# Side-chain swaps in a minibinder against ribosomal protein uS8

The target is the small ribosomal subunit protein uS8 of Lawsonia intracellularis.

Target sequence: MMTDPISDMLTRIRNAQLALHKDVAIPYSKIKYSIANILKEEGYINELTLNNGTITLYFKYYKGKAAIEGLRRISKSGRRVYVSTHDIPSVQNGLGICILSTSIGVIGCNKARCSKVGGELLCEVW

Starting binder sequence: SSDDDDDDDPINYFRRQLERLRRVVEDMRGEVEDEEAAELFEEARKRLEKFAEAFEAMKKGGGASPEELYERLKAITSILRELRALLQ

In silico complex, binder last:
């Protein structure tokens, strides 16, 4: 069975937060590390580290509620989803973000809009 | 409607986001009851109005860059997400 590494990452995050863990270990890849950095930059996690091929995300909670309220995988190997700058969605009335793979890298939706680039819509976070 | 033309540039995006976030803030106003939530609510409201001022200045050819306005939105939405978690 083909494994979707981004789906695996999102599932690990979701499960660890449901269990109220302080952190989660994710096997390294360049794209997963880029997504993790965006989560930190957008204020969804407290910190991340990369050590010995493992990304560790340190979760942010507000009185027992995770800062990451939800995650959704959008583009998949069996059905890719590409958007122009114009079609980049607004997530959760602007309280959420989406993450795109673009010609200038893996970036958040706001940077994509600012740079006037579209790309592959990888996932949404809110 | 005329959504197609309005969605093509950052100014239309900022206008829509300002409208959306003002509605979010207004909806939350009635749910804010404790001191911690009230402090976050007031901070978010203040930052949103300063964003509106910066956006108006940018439309007139001065003031903040689009990148700076996106950073201000990021700060506002972070506060609003924390507030929403407290209100649940």
């Amino acid at each position: 069975m083909m494994t979707d590494p981004i789906s695996d990452m999102l599932t690990r995050i979701r499960n660890a937060q449901l269990a109220l863990h302080k952190d989660v270990a994710i096997p390294y890849s360049k794209i997963k590390y880029s997504i993790a950095n965006i989560l930190k930059e957008e204020g969804y996690i407290n910190e991340l580290t990369l050590n010995n091929g493992t990304i560790t995300l340190y979760f942010k909670y507000y009185k027992g509620k995770a800062a990451i309220e939800g995650l959704r995988r959008i583009s998949k190997s069996g059905r890719r989803v590409y958007v122009s700058t114009h079609d980049i969605p607004s997530v959760q009335n602007g309280l959420g973000i989406c993450i795109l793979s673009t010609s200038i890298g893996v970036i958040g939706c706001n940077k994509a809009r600012c740079s006037k680039v579209g790309g592959e819509l990888l996932c949404e976070v809110w | 409607s005329s959504d197609d033309d309005d969605d093509d540039d950052p100014i239309n995006y900022f206008r829509r986001q300002l409208e959306r976030l003002r509605r979010v803030v207004e909806d939350m106003r009635g749910e804010v009851e404790d001191e911690e939530a009230a402090e976050l609510f007031e901070e978010a409201r203040k930052r949103l109005e300063k964003f509106a001022e910066a956006f108006e200045a940018m439309k007139k050819g001065g003031g903040a860059s689009p990148e700076e306005l996106y950073e201000r939105l990021k700060a506002i939405t972070s506060i609003l997400r924390e507030l929403r978690a407290l209100l649940q």

All structures and changes in binding described here are computed predictions, not measurements.

## 1. Q to L at position 88

The starting binder is the first baseline, and its terminal Q88 lies against target K65 and hydrogen-bonds to E69. Following the swap to L, the predicted complex is far less stable. No reliable binding arrangement emerges, perhaps because leucine cannot donate a hydrogen bond to the target's carboxylate.

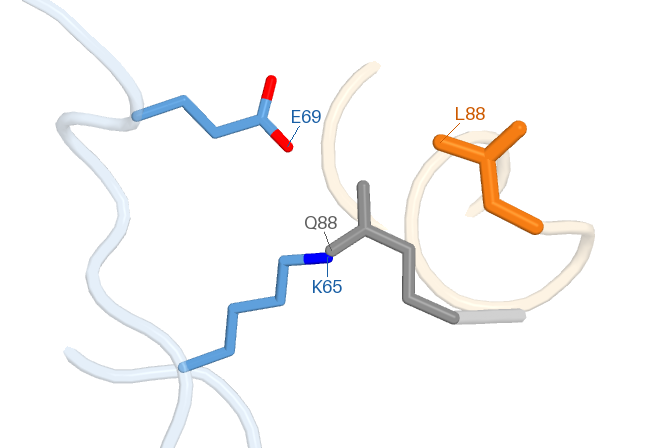
Q to L at position 88 beside target K65 and E69, with the old side chain gray, the new one orange and target residues blue. Here and below, any dashes link polar atoms that lie close in one sampled model; some don't hold up in repeat predictions, and the text doesn't count them.

## 2. R to S at position 81

R81, in binder helix 3, hydrogen-bonds to target Y44 and the backbone of E42 and L95, and also rests against Y44 and L95. Predicted engagement of the target by the S81 variant wanes sharply. Its placement becomes uncertain, and serine is probably too short to bridge these partners.

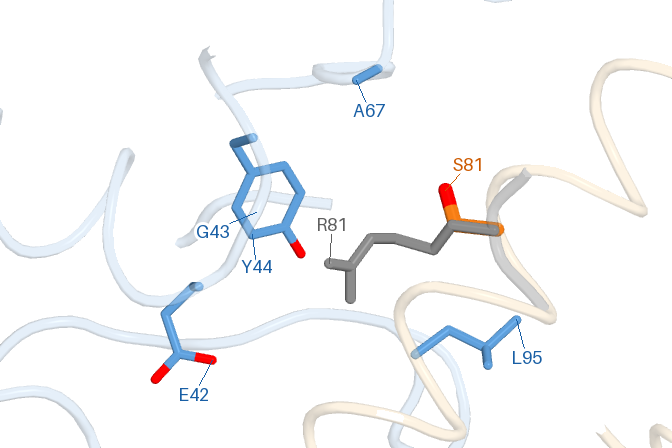
R to S at position 81, overlaid on the baseline's pose, with target E42, G43, Y44, A67 and L95.

## 3. Y to E at position 70

Binder Y70, also in helix 3, covers the target's helical residues N110, R113 and C114. Taken on its own, the swap to E appears to strongly disfavor modelled binding. The binder finds no convincing position, which suggests that a negative charge near target R113 cannot replace a broad aromatic surface.

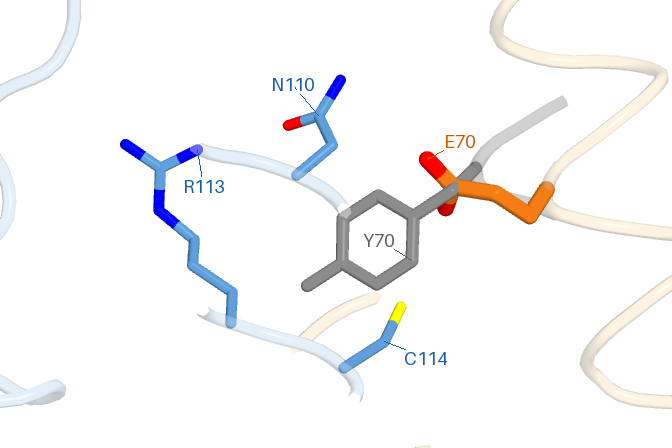
Y to E at position 70, with target N110, R113 and C114.

## 4. K to H at position 74

One helical turn along, binder K74 leans on target E42. The swap to H is predicted to yield a far looser binder. Its new contacts cannot be assigned, but the shorter, mostly neutral histidine plausibly suits an acidic neighbor less well than lysine does.

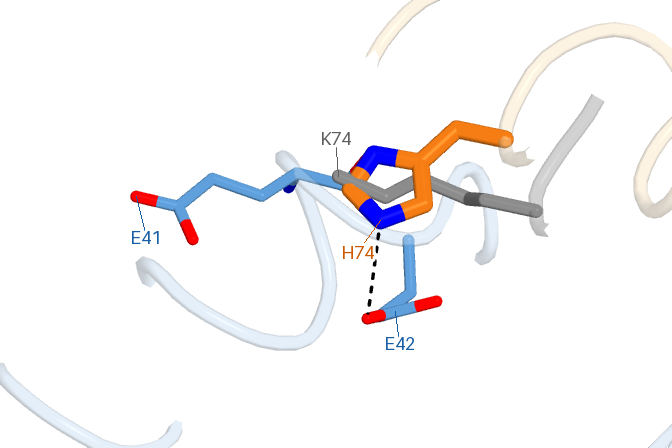
K to H at position 74, with target E41 and E42.

## 5. Swaps at positions 7, 78, 82 and 86

This variant combines D to Q at position 7, S to M at 78, E to F at 82 and L to E at 86. In the baseline, D7 meets target H86, S78 grazes target Y62, E82 rests on that same ring, and L86 meets target K63. Following these swaps, the computed complex is much less stable and has no dependable geometry. Crowding around target Y62 is possible, although no single swap can be blamed.

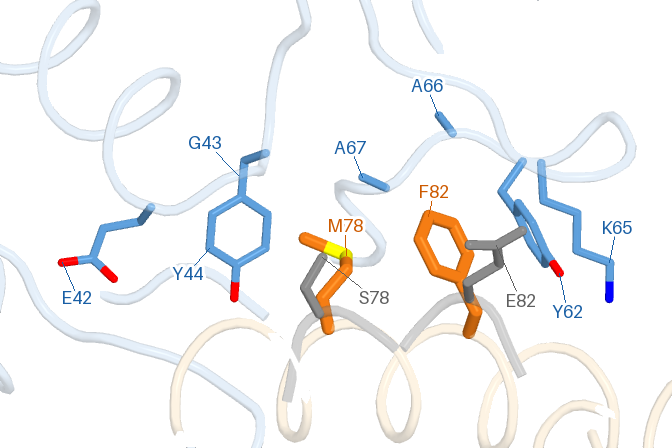
E to F at position 82 and S to M at 78, with target residues including Y44 and Y62.

## 6. Swaps at positions 36, 67, 70 and 82

The swaps are E to G at position 36, E to A at 67, Y to L at 70 and E to K at 82. Beforehand, E36 forms a salt bridge with target K63, E67 and Y70 share target C114, and E82 touches target Y62. Predicted engagement falls steeply.

G36 and A67 make no lasting contact, L70 keeps target N110 and C114 but not R113, and K82 stays on target Y62. Binder Y13 and Q88 lose their hydrogen bonds to target R113 and E69, respectively. These losses probably outweigh some new packing by helix 1.

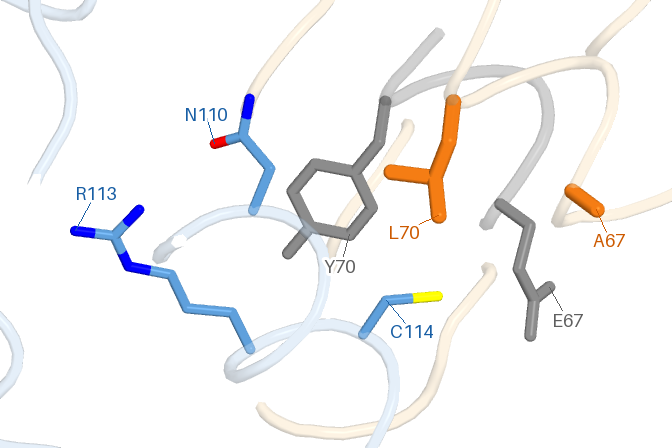
Y to L at position 70 and E to A at 67, with target N110, R113 and C114.

## 7. A to V at position 85

Binder A85, late in helix 3, sits against target Y62. Taken alone, the swap to V appears to disfavor predicted binding. Valine reaches target K65 and E69 as well, but binder Y13 and Y70 lose contacts with target R113, and R20 leaves target N93. The local gain may come at the cost of shifting the binder.

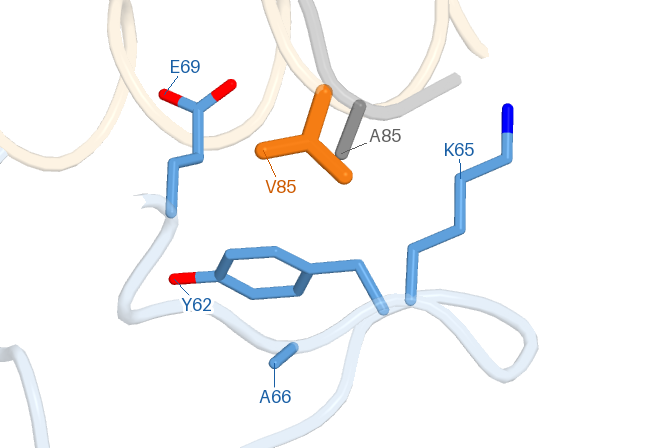
A to V at position 85, with target Y62, K65, A66 and E69.

## 8. Swaps at positions 8, 13, 67 and 77

This variant carries D to E at position 8, Y to R at 13, E to L at 67 and T to S at 77. D8 hydrogen-bonds to target H86 and Y13 to target N110 and R113, while E67 and T77 touch target C114 and L95, respectively. The set is predicted to yield a looser binder.

L67 retains target C114 and S77 bonds to the backbone of target G94, but E8 disengages and R13 only skims the surface. Lost hydrogen bonds from helix 1, including that of R20 to target S90, may explain the decline.

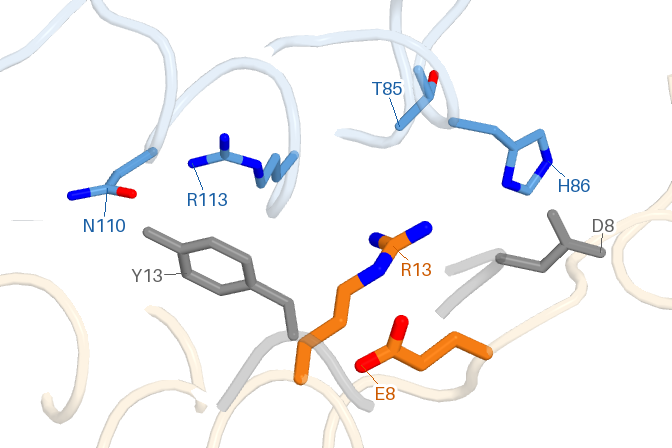
Y to R at position 13 and D to E at 8, with target T85, H86, N110 and R113.

## 9. P to I at position 10

P10, in binder helix 1, has no consistent target contact. Following the swap to I, the predicted complex is more stable, and this variant becomes the baseline. I10 only brushes target K116, which binder D6 now also contacts. Since proline lacks a backbone hydrogen-bond donor, the gain may owe more to a regular helix than to direct packing.

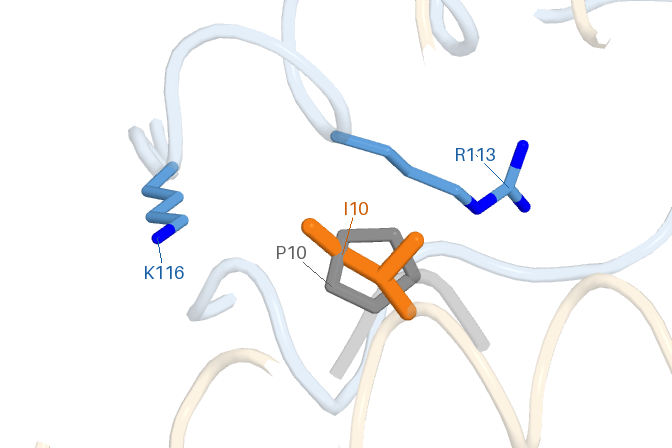
P to I at position 10, with target R113 and K116.

## 10. D to Y at position 9

In the new baseline, binder D9 lies against target H86. Predicted engagement by the Y9 variant persists essentially unchanged, and the swap is not kept. Tyrosine touches target T85, H86 and R113, hydrogen-bonding to R113 and the T85 backbone. These bonds may merely replace others made with water.

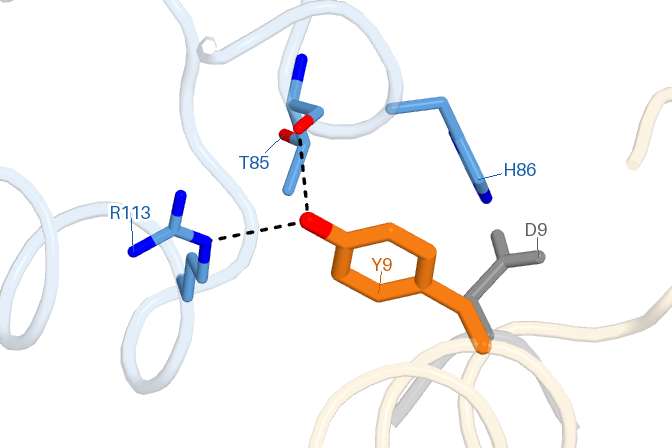
D to Y at position 9, with target T85, H86 and R113.

## 11. Swaps at positions 70, 81, 86 and 88

Here Y to L at position 70 joins R to Y at 81, L to I at 86 and Q to Y at 88. Y70 touches target N110 and C114, and L86 target K63, while R81 hydrogen-bonds to the target backbone and Q88 to target E69. Taken together, the swaps appear to heavily disfavor modelled binding. No trustworthy complex results, echoing the single swaps at 70, 81 and 88, though the effects cannot be separated.

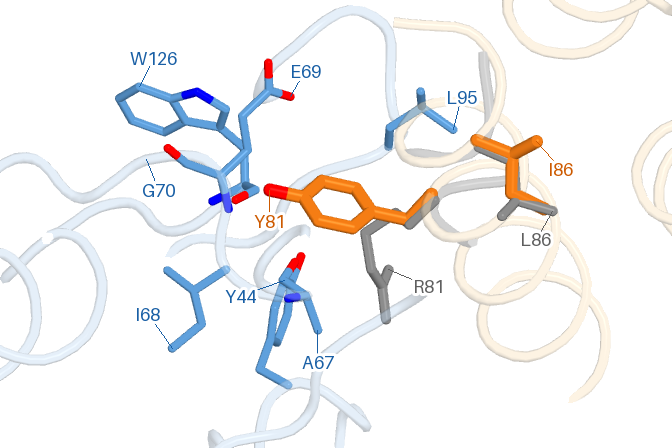
R to Y at position 81 and L to I at 86, overlaid on the baseline's pose, with target residues including Y44, E69 and L95.

## 12. Swaps at positions 10, 36, 67 and 88

The swaps are I to R at position 10, E to S at 36, E to A at 67 and Q to F at 88. The old residues contact target K116 (lightly), K63, C114 and E69, respectively. The combination yields a binder predicted to be looser than the baseline.

R10 brings a positive charge close to target K116, S36 loses the salt bridge, A67 scarcely reaches target C114, and F88 gives up the hydrogen bond. Any of these could contribute.

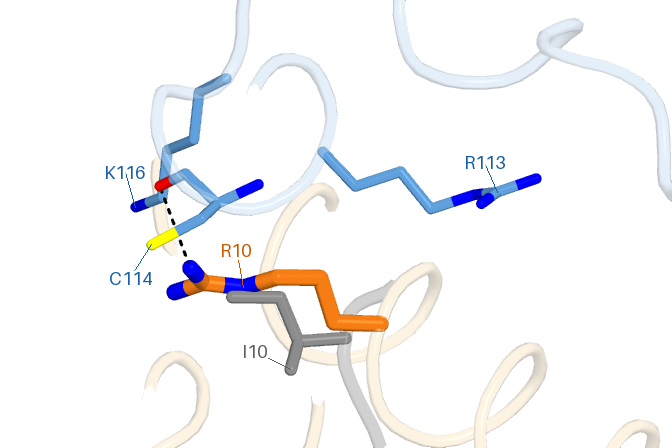
I to R at position 10, with target R113, C114 and K116.

## 13. A to N at position 85

Binder A85 still rests on target Y62. Following the swap to N, the modelled complex is far less stable. Asparagine contacts target Y62 and K65 and hydrogen-bonds to the A66 backbone, so the contacts do not explain the loss. Stripping water from its amide may cost more than the bond returns.

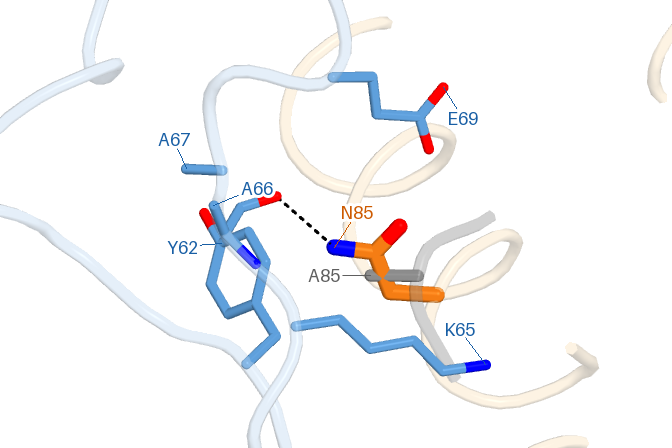
A to N at position 85, with target Y62, K65, A66, A67 and E69.

## 14. L to W at position 80

L80, in binder helix 3, makes a nonpolar contact with target L95. Computed engagement by the W80 variant weakens greatly. Tryptophan finds no steady partner, and binder Q17 and R81 lose their hydrogen bonds to the backbone of target G94 and L95. The ring is probably too bulky to sit against this loop.

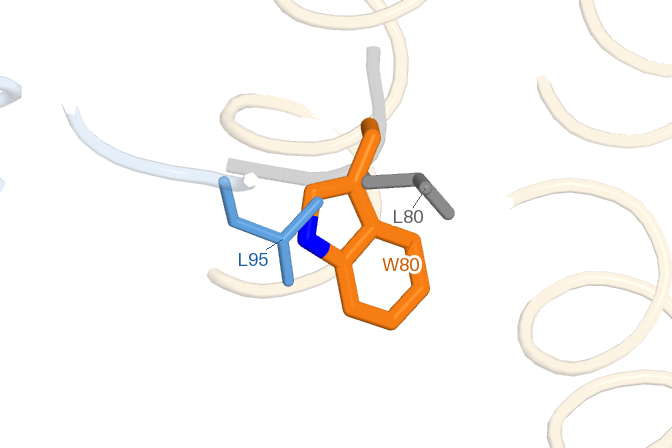
L to W at position 80, with target L95.

## 15. Swaps at positions 3, 6, 13 and 85

This variant combines D to E at position 3, D to A at 6, Y to W at 13 and A to I at 85. D3 has no regular partner, while the others touch target K116, R113 and Y62, respectively. Together, the swaps appear to favor predicted binding, and all four enter the baseline.

E3 remains free, A6 and W13 keep the same partners, and I85 spreads across target Y62, K65, A67 and E69. Broader nonpolar packing may help, but valine at 85 also added contacts and fared worse, so isoleucine cannot be assumed to be the cause.

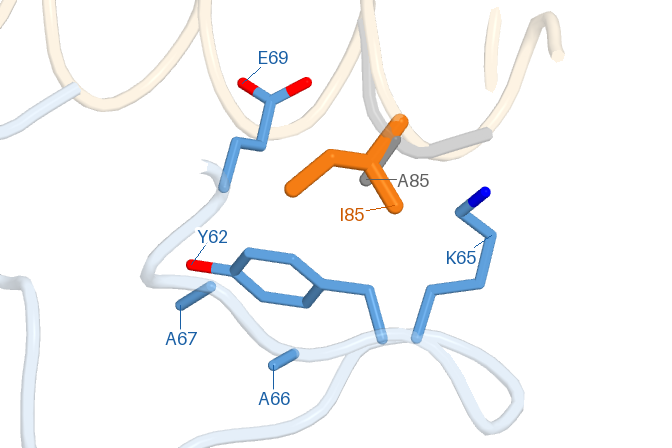
A to I at position 85, with target Y62, K65, A66, A67 and E69.

## 16. Swaps at positions 13, 41, 58 and 82

W to Y at position 13 accompanies F to S at 41, M to L at 58 and E to Q at 82. W13 lies on target R113 and E82 on target Y62, whereas F41 and M58, in binder helix 2, lack steady target contacts. These swaps are predicted to yield a looser binder.

Y13 and Q82 keep those partners, with Y13 adding a hydrogen bond, but binder Q17 leaves target G94. The smaller ring at 13 or weaker internal packing without F41 could be responsible.

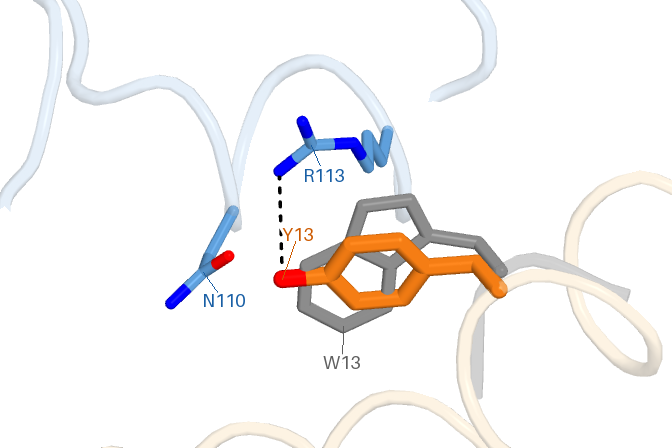
W to Y at position 13, with target N110 and R113.

## 17. V to M at position 24

V24, in binder helix 1, is just within reach of target N93 and L95. Following the swap to M, the predicted complex is much less stable. Methionine presses on both residues, while binder A6 and D7 lose target K116, and Q17 loses its bond to target G94. The longer side chain may lever helix 1 out of position.

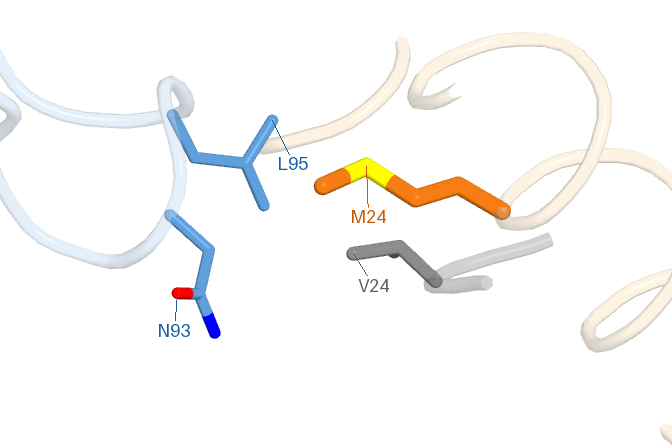
V to M at position 24, with target N93 and L95.

## The final design and what uS8 favors

Variant 15 is the best overall and is predicted to bind far better than the start, through a well-defined interface. It carries D to E at position 3, D to A at 6, P to I at 10, Y to W at 13 and A to I at 85.

Final binder sequence: SSEDDADDDIINWFRRQLERLRRVVEDMRGEVEDEEAAELFEEARKRLEKFAEAFEAMKKGGGASPEELYERLKAITSILRELRILLQ

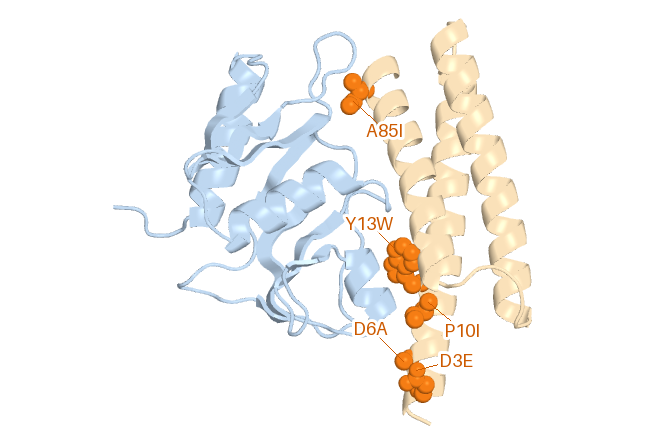
The whole final complex, with the target pale blue, the binder pale orange and side chains that differ from the start as orange spheres.

The predictions favor an interface carried by binder helix 3 and the adjoining terminus. They prefer a long hydrogen-bond donor, R81, for target Y44 and the backbone of E42 and L95, and an amide, Q88, for target E69. They also favor aromatic Y70 on target N110 and C114, positive K74 beside target E42, and moderately sized, nonpolar L80 on target L95.

In helix 1, isoleucine is preferred to proline at position 10. Support for aromatic W13 on target R113, nonpolar I85 on target Y62 and acidic E36 opposite target K63 comes only from combined swaps.

The predictions discourage extra bulk at binder positions 24 and 80, asparagine or a lone swap to valine at 85 and, less certainly, positive charge near target K116. Overall, they favor preserving contacts along both helices over adding local ones at the expense of the rest.